The starting design was a 112-residue nanobody (VHH) modelled against the β-strands of an SRPBCC domain-containing protein from Micromonosporaceae.

Target sequence: MREISAVVQIAAPPARVWQTLTDFASFPAWNPFIRRAEGPLVVGGRLRITLRLGRVPVPLRPRVTAVVEPRQLRWLARLAVPGLFDVDRRFALEPAGPDGCRFHQAETAHGLLAPVLMPLLRRPIRRGYLQLNTALRNRVEQTG

Starting binder: EVQLVESGGGLVQAGGSLRLSCVASGITISNSLMAWYRQPPGNERDWVATIFDESTSYADSVKGRFTVSRDNAKNTLYLQMNSLEPEDTATYYCWDYFGKIWGQGTLVTVSS

Numbering runs sequentially along each chain and follows no antibody scheme. In the binder's CDR2, F52 lay against target R90, A92, H104 and A106, D53 formed a salt bridge with target R90, and T50 and S55 hydrogen-bonded to target E94 and S5, respectively. In CDR3, Y97 and F98 covered target R71, Q72 and A92 through P95. Binder L33 rested on target E94 and H104, and framework W47 on target R102. Binder E54 and K100 sat near target E3 and R71, respectively.

All structures here were computed, and every binding outcome is a prediction drawn from them, not a measurement. Each variant was made from and compared with the incumbent, the best design up to that point.

## Variant 1: K100F

The K100F form of the binder was predicted to grip the target far less tightly. K100, in CDR3, had leaned on target R71 despite their shared positive charge. With phenylalanine, the binder could not be placed reliably, so no new contacts could explain the loss. The starting design remained the incumbent.

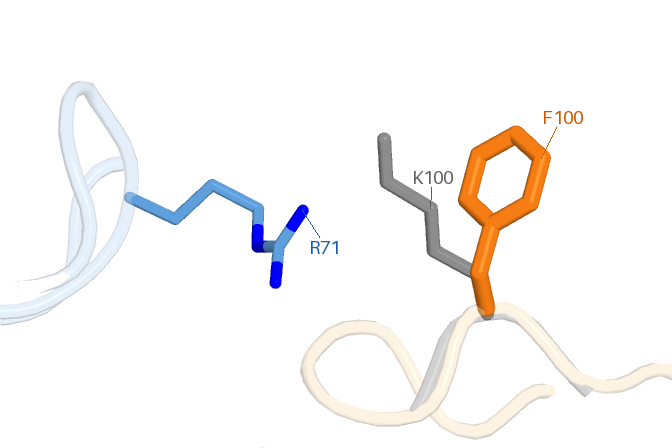
K100F laid onto the earlier design's pose beside target R71, with the old side chain gray, the new one orange and the target blue. Throughout, dashed lines are the polar contacts of just the one model drawn; a bond that most other predictions lack is treated as absent in the text.

## Variant 2: K100G

Once K100G was made, the binder was expected to hold about as tightly as the incumbent. Glycine only grazed target R71, so relief from charge repulsion may have offset the lost packing. K100 was kept.

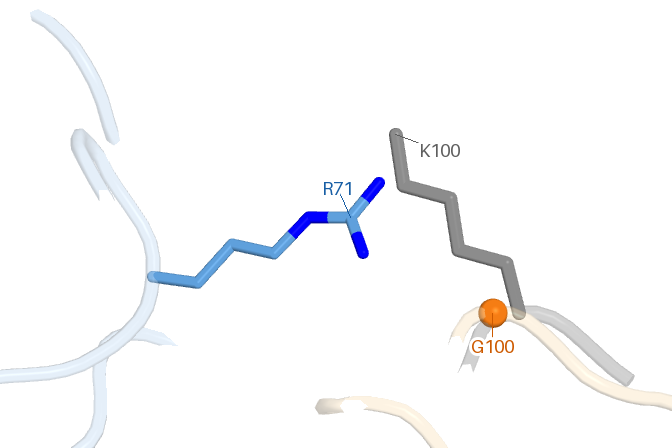
K100G beside target R71.

## Variant 3: S57K

The S57K variant showed sharply reduced predicted binding. S57, in CDR2, had made only glancing contact with target V7, R102 and H104. A long, positive side chain may be unwelcome beside R102, though the variant gave no dependable pose in which to check this. Serine stayed.

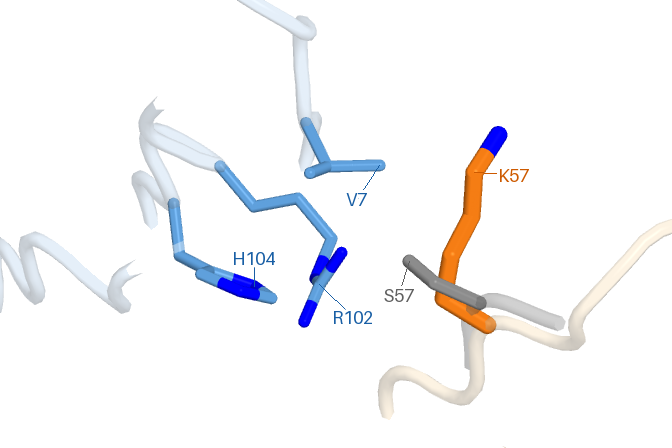
S57K with target V7, R102 and H104.

## Variant 4: F98Y

The F98Y form was predicted to hold the target much less tightly and was dropped. Binder F98 had packed against target Q72 and A92 while its backbone hydrogen-bonded to R71. The variant's placement was uncertain, but the added hydroxyl may have lacked room or a polar partner.

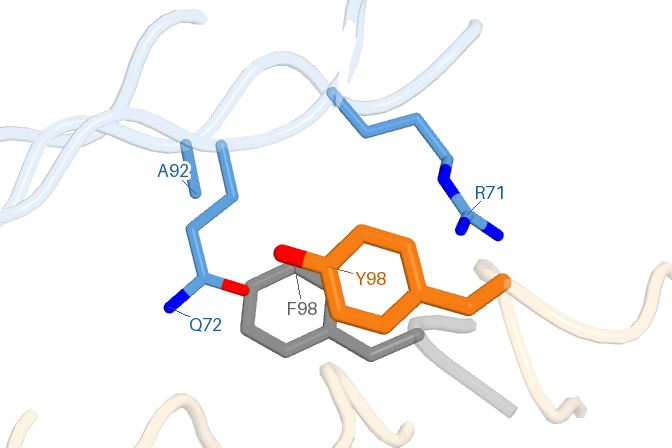
F98Y with target R71, Q72 and A92.

## Variant 5: F52N

With F52N, the binder was expected to grip far more loosely than the incumbent. No convincing bound arrangement emerged. A small, polar asparagine probably could not replace the ring that had spanned target R90, A92, H104 and A106. F52 was retained.

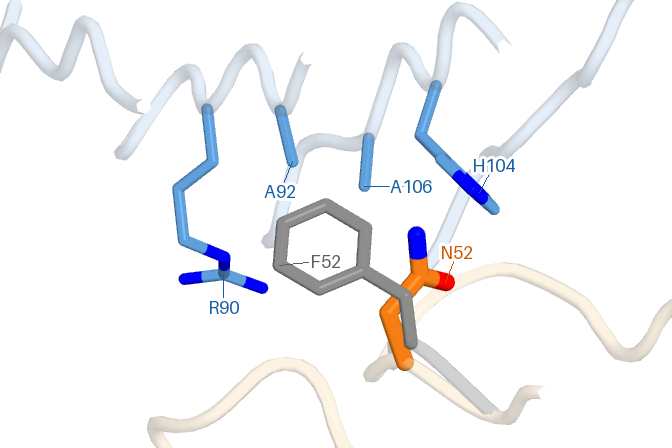
F52N laid onto the earlier design's pose, with target R90, A92, H104 and A106.

## Variant 6: Y97F

The Y97F variant showed greatly reduced computed binding and was set aside. Binder Y97 had lain against target R71, L93, E94 and P95 and hydrogen-bonded to the L93 backbone. Phenylalanine lacks only the hydroxyl, which implicates that bond, although the variant could not be positioned with confidence.

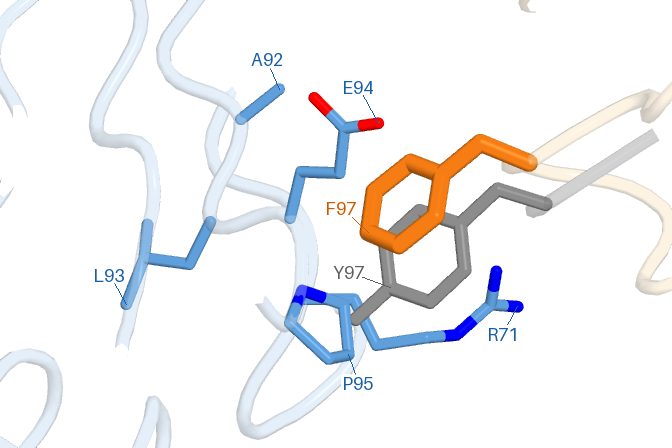
Y97F with target R71, A92, L93, E94 and P95.

## Variant 7: E54Y

The E54Y form was predicted to grip the target more tightly. E54, in CDR2, had pressed a negative charge against target E3. Tyrosine kept the packing without the charge, which probably relieved repulsion. This variant became the incumbent.

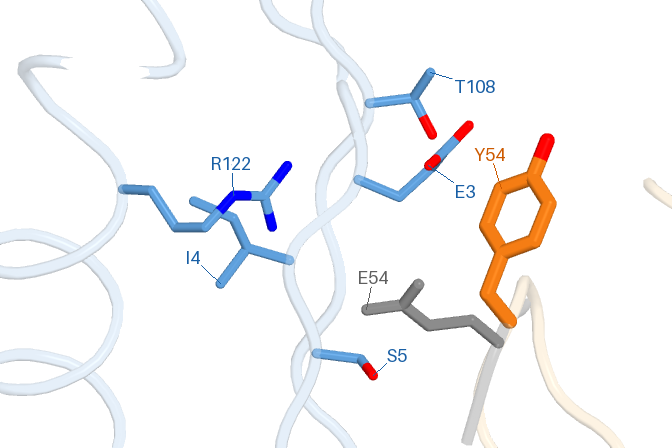
E54Y with target E3, I4, S5, T108 and R122.

## Variant 8: Y97F on the E54Y background

Once Y97F was made on this background, the binder was expected to hold more loosely than the incumbent. F97 kept the same packing partners and gained a backbone hydrogen bond to target R71, but the bond to the target L93 backbone vanished. Elsewhere, binder S55 gained a hydrogen bond to target S5, and binder F52 lost contact with target R90. This second loss again suggested that the hydroxyl mattered, and Y97 stayed.

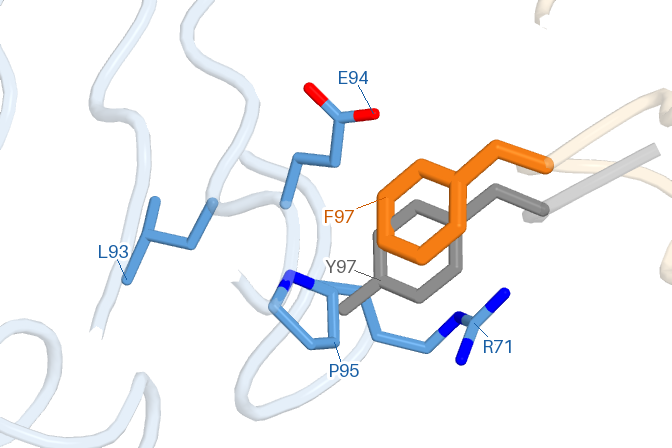
Y97F with target R71, L93, E94 and P95.

## Variant 9: S30R

The S30R variant showed essentially unchanged predicted binding. The backbone of S30, in CDR1, had hydrogen-bonded to target R90, whereas arginine found no lasting contact. That bond apparently contributed little. The change was not carried forward.

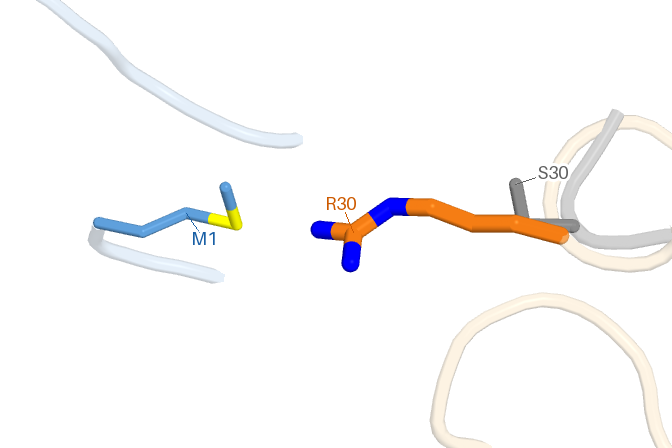
S30R with target M1.

## Variant 10: N31D

The N31D form was computed to hold the target more tightly. N31, in CDR1, had only brushed target Q72, R74 and R90. Aspartate formed a salt bridge with R74, and its backbone hydrogen-bonded to R90. A negative charge plausibly suited this arginine-rich patch, and N31D joined E54Y in the incumbent.

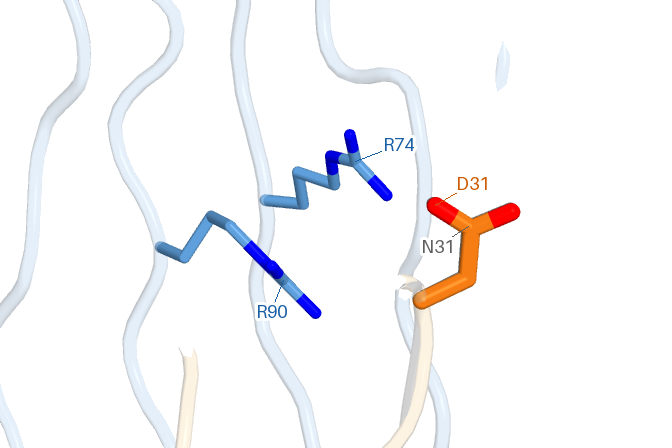
N31D with target R74 and R90.

## Variant 11: F52Y

With F52Y, the binder was predicted to grip much more loosely than the incumbent. Tyrosine still met target A92 and H104 but no longer packed against R90 or A106. Binder S30 also lost its backbone bond to target R90, and binder D31 its salt bridge to target R74. Accommodating the hydroxyl may have shifted the ring and its surroundings. F52 stayed.

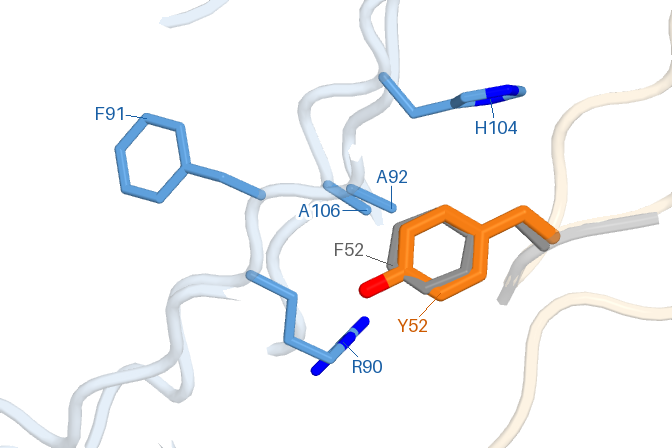
F52Y with target R90, F91, A92, H104 and A106.

## Variant 12: D53Y

The D53Y variant showed improved predicted binding. D53, in CDR2, had formed a salt bridge with target R90, touched A106 and hydrogen-bonded to T108. Tyrosine spread across target E3, S5, R90 and A106 and hydrogen-bonded to R90. Binder Y54 and S55 also gained backbone-mediated hydrogen bonds with target S5.

The broader packing and new bonds seem to have outweighed the costs, which included the link from binder S30 to target R90 and the salt bridge from binder D31 to target R74. The incumbent became N31D/D53Y/E54Y.

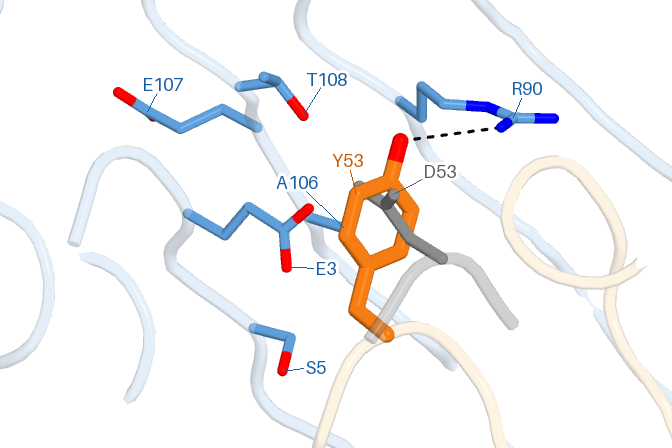
D53Y with target E3, S5, R90, A106, E107 and T108.

## Variant 13: S57R

The S57R form was predicted to grip far less tightly and was discarded. Arginine packed against target V7 and R102, which serine had scarcely reached. Binder Y53 traded its hydrogen bond to target R90 for one to T108 and lost its packing on S5. Binder S55 lost its bond to the target S5 backbone, while binder F98 gained contact with target R90. As with lysine, bulk and positive charge near target R102 were plausible causes.

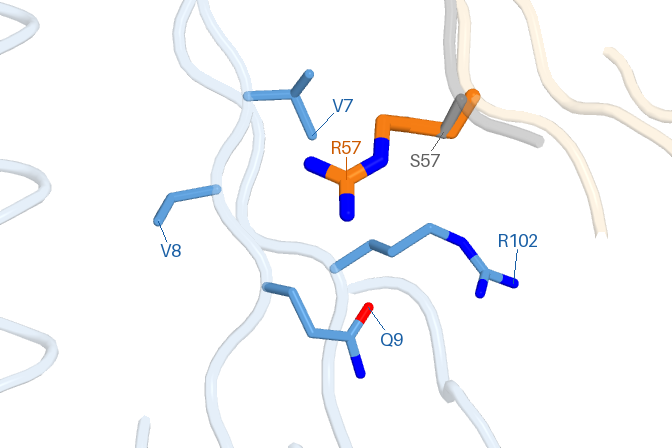
S57R with target V7, V8, Q9 and R102.

## Variant 14: F98Y on the N31D/D53Y/E54Y background

Once F98Y was made here, the binder was expected to hold far more loosely than the incumbent. Y98 kept the backbone bond to target R71 and the contact with Q72 but came away from A92, and binder Y53 lost its packing on target S5. Both tests suggested that this site suits a nonpolar ring, and F98 was kept.

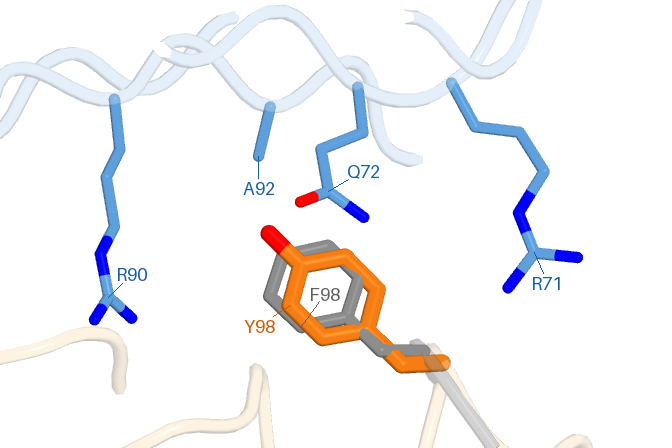
F98Y with target R71, Q72, R90 and A92.

## Variant 15: Y54N

The Y54N variant showed about the same predicted binding. Asparagine preserved the backbone hydrogen bond to target S5 but gave up the packing on E3. Binder Y53 and S55 also stopped packing against target S5 and A6, respectively. The tie suggested that E54Y had helped mainly by removing a charge, with the ring adding little. Y54 stayed.

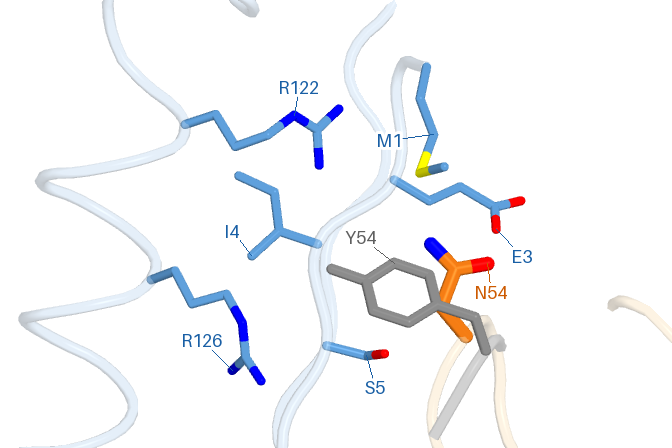
Y54N with target M1, E3, I4, S5, R122 and R126.

## The final design and what the target wants

The best design was N31D/D53Y/E54Y, which had a confidently modelled interface and was predicted to bind far more tightly than the starting design.

Final binder: EVQLVESGGGLVQAGGSLRLSCVASGITISDSLMAWYRQPPGNERDWVATIFYYSTSYADSVKGRFTVSRDNAKNTLYLQMNSLEPEDTATYYCWDYFGKIWGQGTLVTVSS

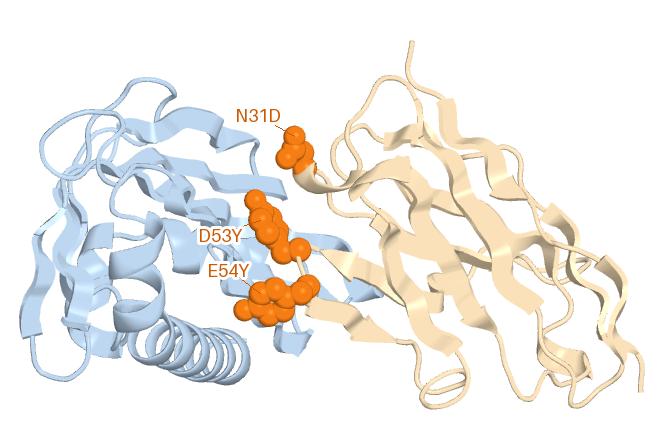
The final complex, with the target pale blue, the binder pale orange and the N31D/D53Y/E54Y side chains as orange spheres.

The predictions favored an interface carried by specific aromatic side chains. These were phenylalanine at binder positions 52 and 98, both against target A92, tyrosine at 97 to reach the target L93 backbone, and tyrosine at 53 to span target S5, R90 and A106. Binder L33, W47, T50 and S55 supplied further contacts but were never varied.

Around that core, the predictions favored a neutral residue at 54 beside target E3 and the small serine at 57. They also favored aspartate at 31 near the target's arginines, although its salt bridge did not survive into the final design. Position 30 tolerated arginine, and position 100 tolerated glycine. The predictions argued against lysine or arginine at 57, glutamate at 54, asparagine at 52, phenylalanine at 100, and any exchange of phenylalanine and tyrosine at 52, 97 or 98.